The target is a bacterial protein annotated as glutathione S-transferase-like, and the sequence used here may be a single domain of it.

Target sequence: MSKQRLYHLCARDAWRAAASQGRYEGSALDRSDGFIHCSTLEQVEATANRFFAGRTDLVLLTINPARIDGDLRWEAAASRDGELFPHVYGVLPLEAVLSAETWQPDRDGLFRLSVTDDTPL

The binder is a nanobody, numbered sequentially along its chain rather than by an antibody convention.

Starting nanobody: QVQLQESGGGLVQAGGSLRLSCAASGSISSSTVVGWYRQAPGKQRELVAVIFLNWRDYADSVKGRFTISRDNAKNTVYLQMDSLRPEDTAVYYCNAIMARGKAKNYWGQGTQVTVSS

Modelled complex:
């Protein structure tokens, strides 16, 4: 049973729409791929900088994996040198979301974690 | 079952302030999504502000003038409206989404805000 938080990155407008509907089905990319792309704490900063550098509309969701109703799978990403990433198949219930924070890049357009809570769940 | 009751609407002059309250009859929590919507005559209902956990967001037309907040002890969500303009005239509705299991959507009856020039 996972005891570590998972993280998801999405656009502010997508998150606002999901919050207003009471459920999150993922980004356009997530829906095209068939699962919600998530990260561990150790992965999320690199993911933000690799795919979202300079974005000012990024929202960081912190997720309790024990509250995910769907299937959570750890799968290799070929573009990430075979590293395993958590993928959520299905809808992410809002009750699984522990926090939602706007995440702004620094002056160089890079994302850096400044405050983290990695206390086991 | 949750029932929502808005209050605090009324007539106010441009540049003035009002504070709307949305009191819930059942338990709501910080994980309940609460939004304020408004509908002006002849227009569609639009989102004004939303609160979920520590996250808040606003329609562009009200940023810097309106503030959404929550008092969990009173089971109440507020909309502080400052620097009011005639175009803010509308019926304001509170909406709560209980996302436990299947999302349940609850609406208040609305409160009229009228801003005179």
């Amino acid at each position: 049973m996972s005891k570590q938080r998972l993280y998801h990155l999405c656009a502010r407008d997508a998150w606002r729409a999901a919050a207003s509907q009471g459920r999150y089905e993922g980004s356009a990319l997530d829906r095209s791929d068939g699962f919600i792309h998530c990260s561990t704490l150790e992965q999320v900063e690199a993911t933000a900088n690799r795919f979202f550098a300079g974005r000012t509309d990024l929202v960081l969701l912190t997720i309790n994996p024990a509250r995910i109703d769907g299937d959570l799978r750890w799968e290799a990403a070929a573009s990430r040198d075979g590293e395993l990433f958590p993928h959520v198949y299905g809808v992410l219930p809002l009750e699984a979301v522990l926090s939602a924070e706007t995440w702004q890049p620094d002056r160089d357009g890079l994302f850096r974690l400044s405050v983290t809570d990695d206390t086991p769940l | 079952q949750v029932q929502l009751q808005e209050s605090g609407g009324g007539l106010v002059q441009a540049g003035g302030s009002l504070r709307l309250s949305c009191a819930a009859s059942g338990s709501i929590s910080s994980s309940t999504v609460v939004g304020w919507y408004r509908q002006a005559p002849g227009k569609q209902r639009e989102l004004v502000a939303v609160i979920f956990l520590n996250w808040r967001d606003y329609a562009d037309s009200v940023k810097g003038r309106f503030t959404i907040s929550r008092d969990n002890a009173k089971n109440t969500v507020y909309l502080q409206m400052d620097s009011l303009r005639p175009e803010d005239t509308a019926v304001y509705y509170c909406n709560a989404i209980m996302a436990r299991g299947k999302a349940k959507n609850y609406w208040g009856q609305g409160t009229q805000v009228t801003v005179s020039s």

The site on the target combines a helical stretch from R12 to Q21, the loop at G22, and a second segment from P93 to T102, with V59 alongside. Every structure and binding effect described here comes from computation, not experiment. Mutations are always in the nanobody, and each mutant is compared with the baseline, the best design up to that point.

## Mutant 1

What does V34M+L53G do?

Prediction: The modelled interaction is essentially unchanged. Position 34 in CDR1 has no steady contact with either side chain. In CDR2, glycine gives up the leucine's packing on target V97, L98 and S99, and binder F52 loses target L94. Meanwhile, binder A99 and R100 reach target L94 and E95, which may compensate. The baseline stays.

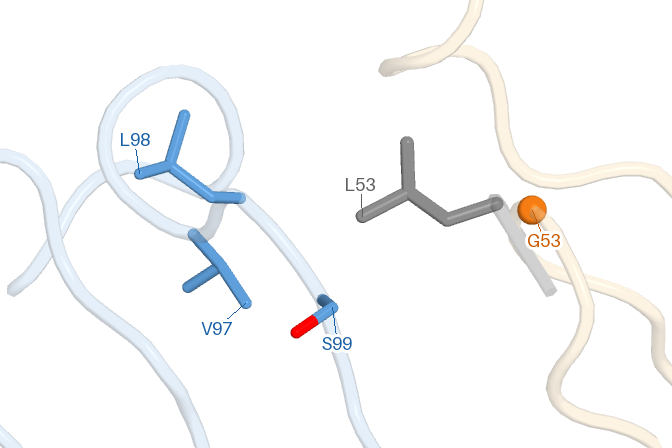
L53G beside target V97, L98 and S99, with the old side chain gray, the new one orange and target residues blue. Here and below, any dashes link polar atoms that lie close in one sampled model; only those that persist from model to model count as bonds in the text.

## Mutant 2

How does W55I+G101H fare?

Prediction: The pair is predicted to weaken binding greatly, leaving no reliable bound structure. In the baseline, W55 in CDR2 lies against target W15, R16 and A100, while the backbone of G101 in CDR3 hydrogen-bonds to target E95. Either change could be responsible, and both are dropped.

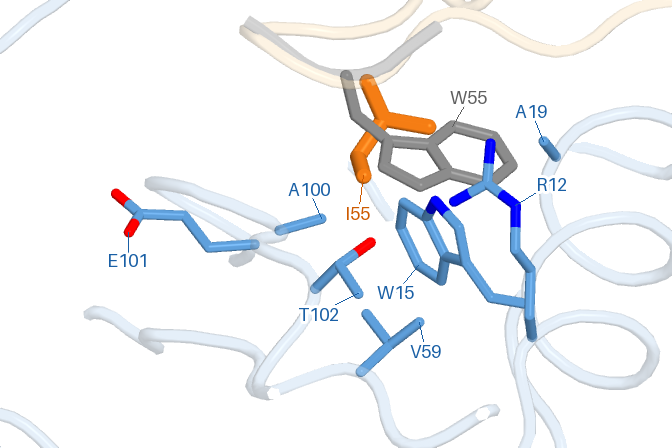
W55I among target residues including W15, V59 and A100.

## Mutant 3

What is the effect of V33A+N54T?

Prediction: The mutant comes out level with the baseline, which stays. Alanine at CDR1 position 33 still rests on target A19, and CDR2 position 54 only grazes the target before and after. Contacts from binder L53 to target V97 and binder I97 to target Q21 disappear at no evident cost.

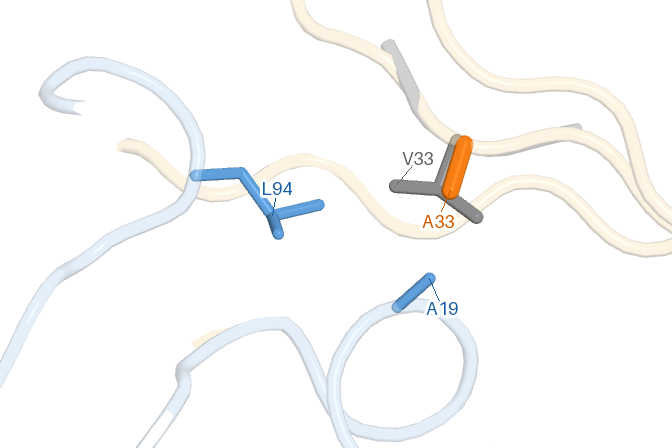
V33A near target A19 and L94.

## Mutant 4

What happens with A103V?

Prediction: The modelled interaction gets stronger. This CDR3 alanine only brushes target Q21 and G22, whereas valine packs against G22, as binder A99 now does too. Glycine leaves its backbone exposed, and the larger valine probably covers it better. This becomes the baseline.

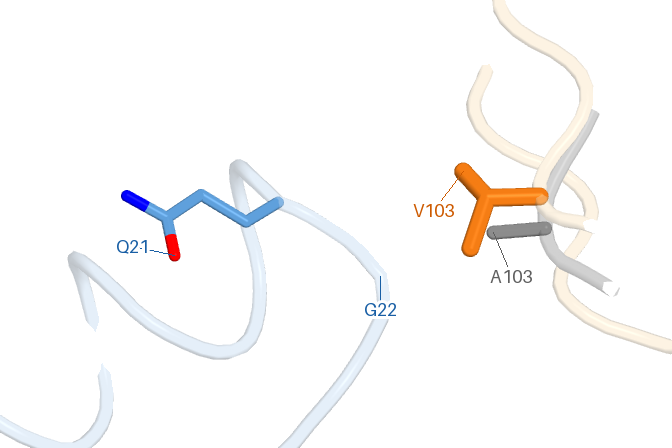
A103V next to target Q21 and G22.

## Mutant 5

How does D57Y affect the complex?

Prediction: It is predicted to destabilize the complex severely, and no dependable pose emerges. D57 in CDR2 sits against target R12 and R16 and forms salt bridges with both. Tyrosine is bulky and neutral, so the likely cost is losing the negative charge between two arginines. D57 stays.

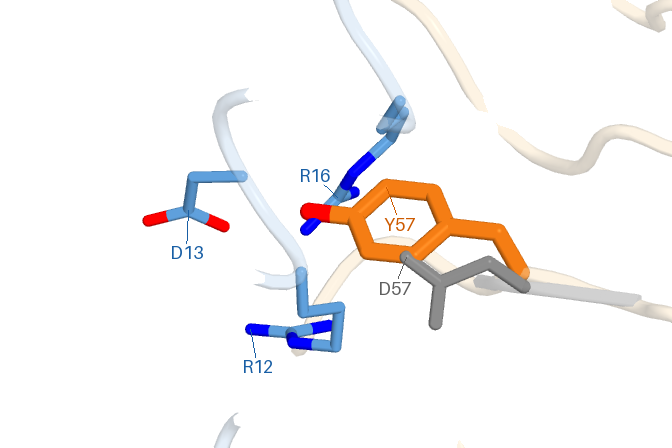
D57Y, laid onto the baseline pose, with target R12, D13 and R16.

## Mutant 6

What does L53G+A99S bring?

Prediction: The pair comes out ahead in the prediction and becomes the baseline. Glycine again surrenders packing on target V97 and L98, while binder F52 gains target A100. In CDR3, A99 had rested on target G22; serine instead packs on target L94 and hydrogen-bonds to its backbone and to E95. These bonds are a plausible source of the gain, though A99S is not tested alone.

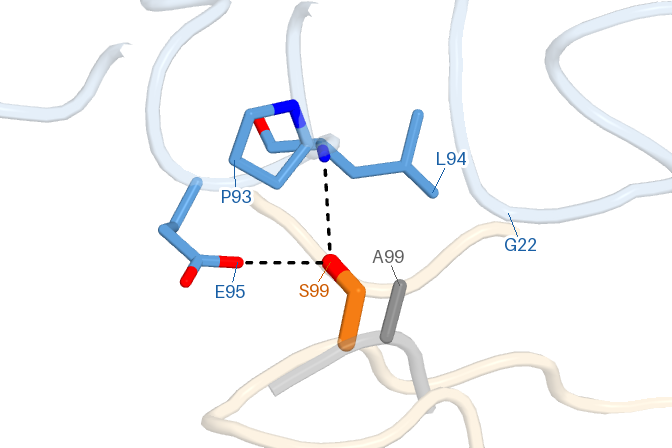
A99S with target G22, P93, L94 and E95.

## Mutant 7

What follows from W55L?

Prediction: The predicted effect is strongly negative, with no trustworthy pose. Binder W55 now spans target W15, R16, A100 and E101 and hydrogen-bonds to T102. Leucine remains hydrophobic, but probably covers too little of this surface, and its side chain cannot donate a hydrogen bond. It is discarded.

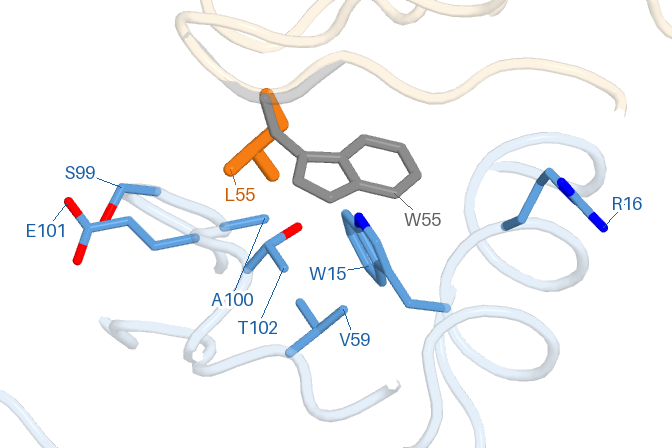
W55L, laid onto the baseline pose, with target residues including W15, R16 and T102.

## Mutant 8

And what of W55R?

Prediction: This mutant falls far behind in the prediction and is dropped, with no convincing placement on the target. Arginine is long and can donate hydrogen bonds, but it lacks the broad fused rings and would bring positive charge near target R16. Length and a donor group seem insufficient.

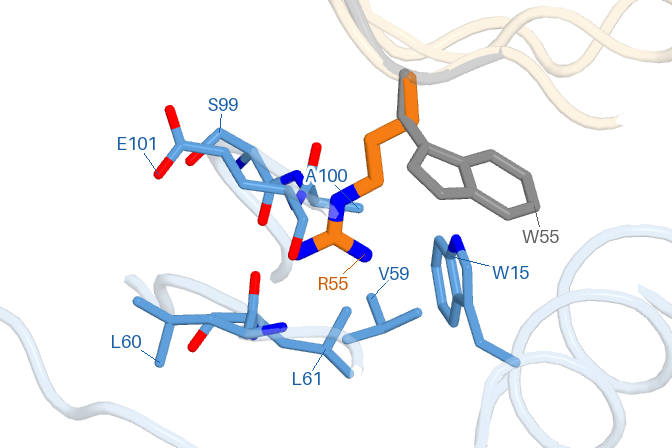
W55R, laid onto the baseline pose, with target residues including W15, V59 and E101.

## Mutant 9

What does W55G do?

Prediction: The modelled interaction gets much weaker, and the pose is again uncertain. Glycine removes the whole side chain that lay between target W15 and the strand from A100 to T102. Since glycine adds no bulk, this suggests that tryptophan's own contacts are needed. W55 stays.

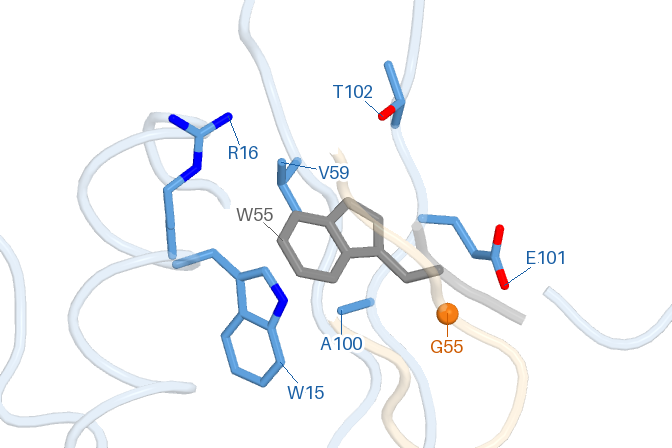
W55G with target residues including W15, R16, A100 and T102.

## Mutant 10

How does W55F+I97E compare?

Prediction: The pair is predicted to weaken binding sharply, yields no reliable pose and is set aside. Phenylalanine keeps an aromatic ring but lacks tryptophan's reach and its hydrogen-bonding NH. Glutamate puts a charge where I97 in CDR3 packed on target S20. The two effects cannot be separated.

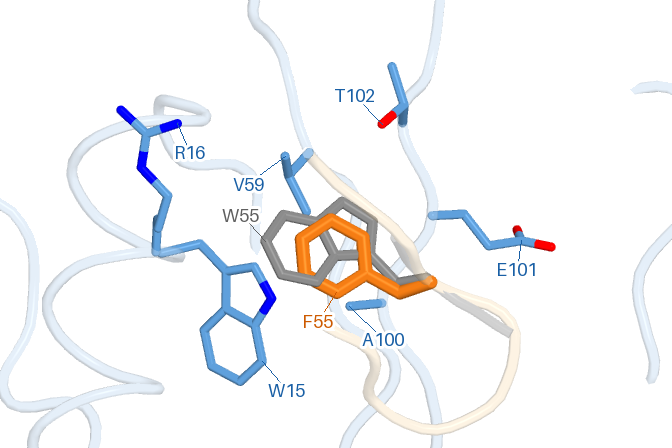
W55F, laid onto the baseline pose, with target residues including W15, R16 and T102.

## Mutant 11

What changes with G101S?

Prediction: The predicted effect is positive, and this becomes the baseline. The glycine only skims target E95, and serine makes no steady contact. The gains lie elsewhere: binder F52 packs on target L94, and binder S99 adds hydrogen bonds to the backbones of target G22 and E95. Serine may act indirectly, by favoring a better-fitting CDR3 shape.

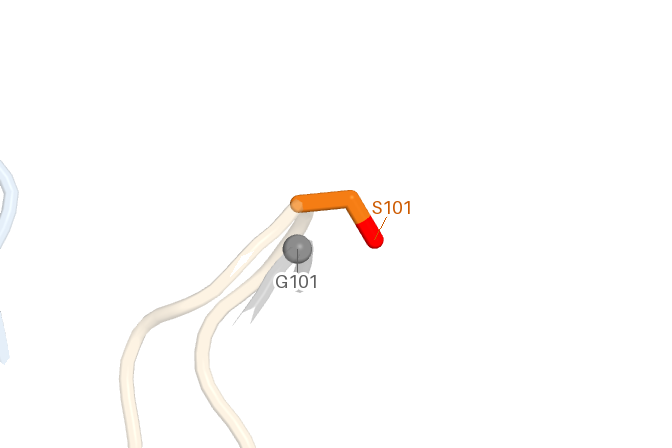
G101S, with no target residue close enough to be drawn.

## Mutant 12

What comes of I97E+R100Y?

Prediction: The pair is predicted to destabilize the complex greatly, leaving no credible pose, and is dropped. Binder I97 had packed on target S20, while binder R100 lightly touched target E95. Both mutants containing I97E fare badly, perhaps because burying a charge is costly, but each carries a second mutation.

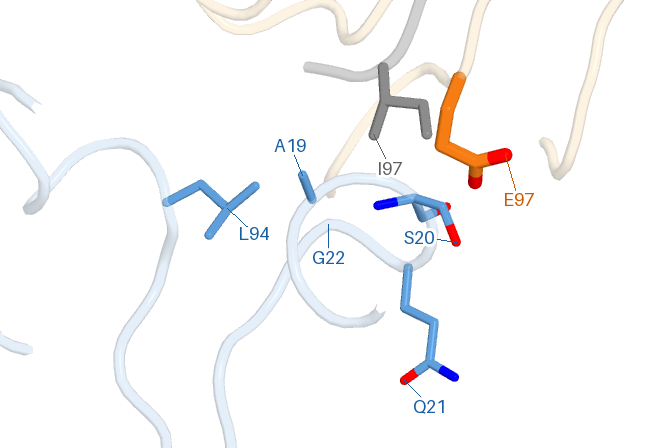
I97E with target residues including S20, Q21 and G22.

## Mutant 13

How does F52R+S99A perform?

Prediction: It comes out far behind in the prediction, without a dependable pose. F52 in CDR2 had nestled among target W15, L94, V97, S99 and A100, a largely nonpolar setting for an arginine. Alanine also removes the hydroxyl of binder S99, which hydrogen-bonded to the target backbone at G22 and L94. Either could matter, and neither is kept.

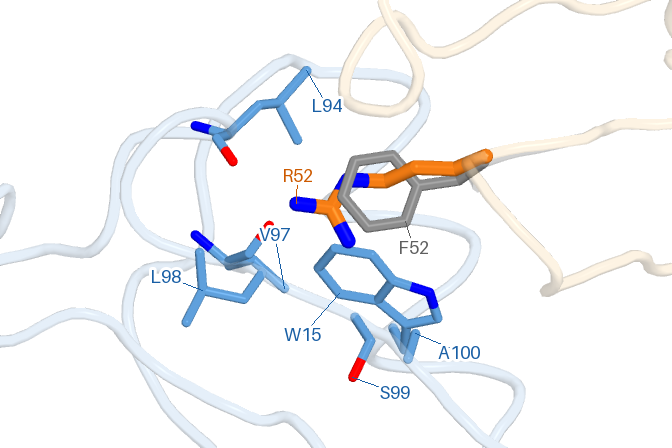
F52R, laid onto the baseline pose, with target residues including W15, L94 and V97.

## Mutant 14

What does S101R do?

Prediction: Modelled binding stays about the same, so serine remains. Neither side chain makes steady contact with the target. Arginine's similar showing fits the idea that this position influences the loop rather than gripping the target.

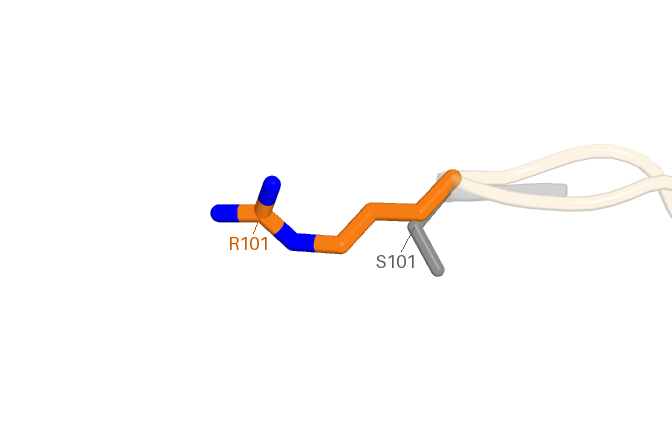
S101R, with no target residue near enough to be drawn.

## Mutant 15

What is the result of F52Y?

Prediction: The modelled interaction gets much weaker. Tyrosine keeps the contact with target W15 and hydrogen-bonds to the backbones of L94 and V97, but loses the packing on L94, V97, S99 and A100. The new bonds apparently cannot repay the loss of a snug nonpolar fit. F52 stays.

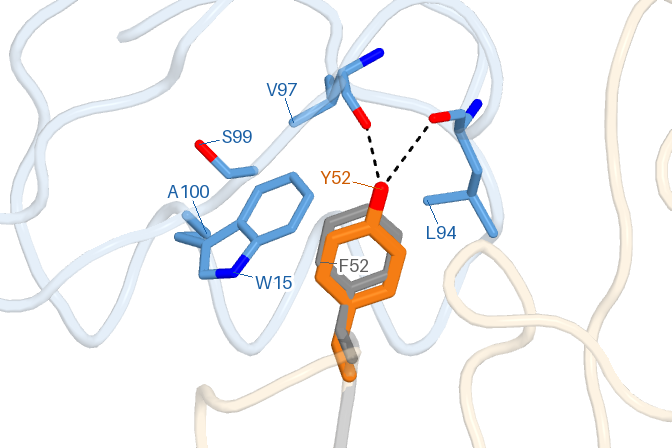
F52Y with target W15, L94, V97, S99 and A100.

## Mutant 16

How does S31L+R56I fare?

Prediction: The predicted effect is negative, and the pair is dropped. In CDR1, S31 only grazed target L94 and E95, whereas leucine packs on E95. Position 56 in CDR2 has no steady contact either way. Binder F52 loses target L94, which may contribute, but the contacts do not show which mutation is responsible.

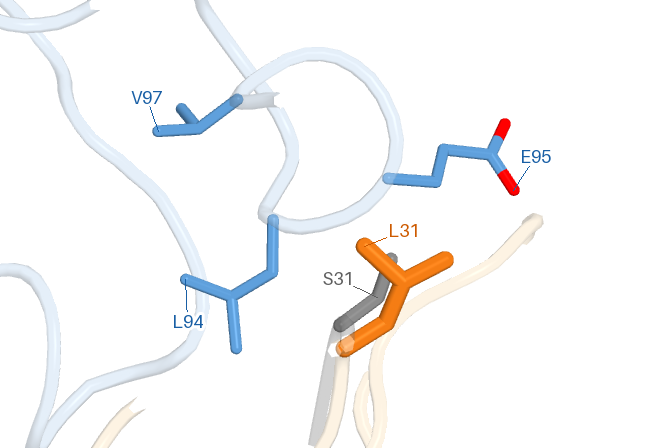
S31L near target L94, E95 and V97.

## Mutant 17

What happens with F52L?

Prediction: It is predicted to weaken binding greatly and is not kept. Of phenylalanine's partners, leucine retains only target W15. Binder D57 also stops packing on target R16, and binder S99 loses its backbone bond to target E95, although binder Y58 gains one to target R12. Hydrophobicity alone seems inadequate without the ring's size and shape.

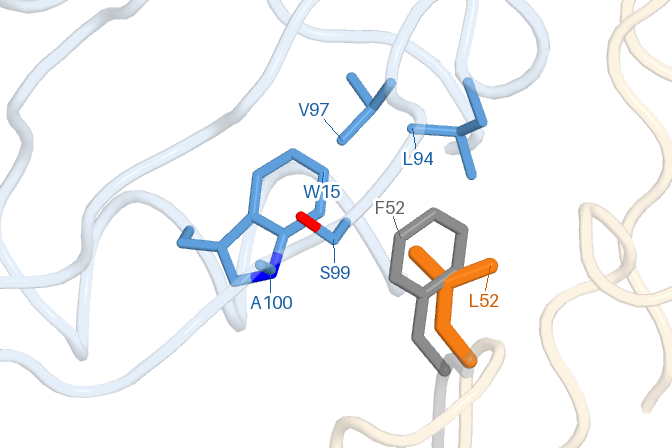
F52L with target W15, L94, V97, S99 and A100.

## Mutant 18

What does V33T+R56T do?

Prediction: The pair is predicted to strengthen binding and becomes the baseline. Binder V33 packed on target A19 and L94; the similarly shaped threonine keeps A19 and hydrogen-bonds to its backbone. Position 56 still has no steady contact. Elsewhere, binder W55 gains target V59, binder F52 loses target S99 and A100, and binder D57 comes near the like-charged target D13. The new hydrogen bond may help, but neither mutation is tested alone.

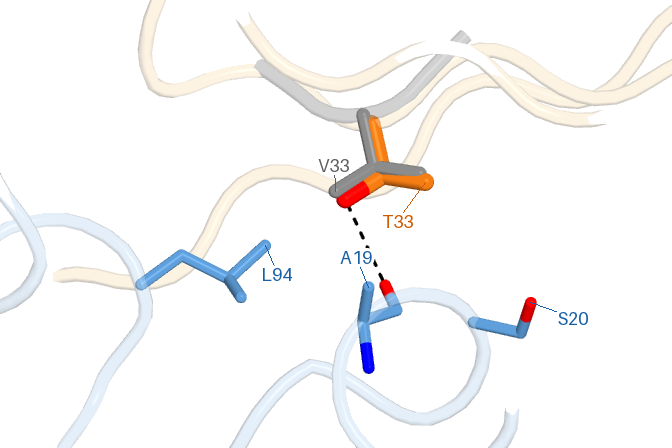
V33T with target A19, S20 and L94.

## The resulting design

The best design overall carries V33T+L53G+R56T+A99S+G101S+A103V. It comes out far ahead of the start in the prediction, with a confidently modelled interface.

Final nanobody: QVQLQESGGGLVQAGGSLRLSCAASGSISSSTTVGWYRQAPGKQRELVAVIFGNWTDYADSVKGRFTISRDNAKNTVYLQMDSLRPEDTAVYYCNAIMSRSKVKNYWGQGTQVTVSS

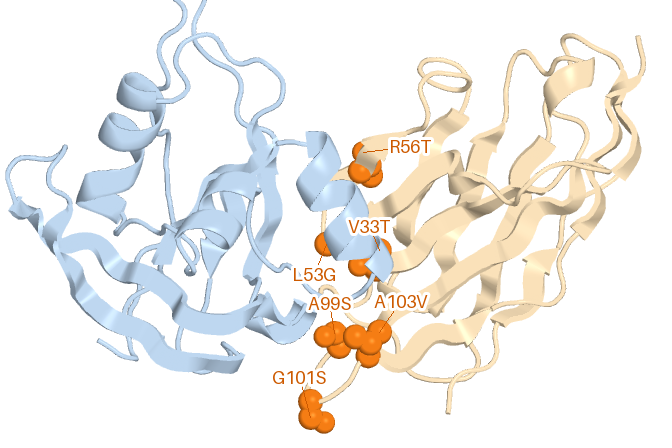
The final complex, with the target pale blue, the binder pale orange and side chains that differ from the start as orange spheres.

## What the target wants

The predictions favor a core of three CDR2 residues. Phenylalanine at 52 fits among target W15, L94 and V97. Tryptophan at 55 spans target W15, R16, V59, A100 and E101 and hydrogen-bonds to T102. Aspartate at 57 pairs with target R12 and R16.

Around this core, the favored design uses small hydroxyl side chains to reach the target backbone: T33 for target A19, and S99 for target G22 and L94. Binder V103 and I97 cover target G22 and S20, and binder R100 forms a salt bridge with target E95. Position 101 does better with serine than glycine and also accepts arginine, while the leucine at 53 appears dispensable.

The predictions argue against replacing W55, shrinking F52 or making it polar, and exchanging D57 for a bulky neutral residue. Glutamate at binder position 97 also looks risky, though it is only seen alongside other mutations.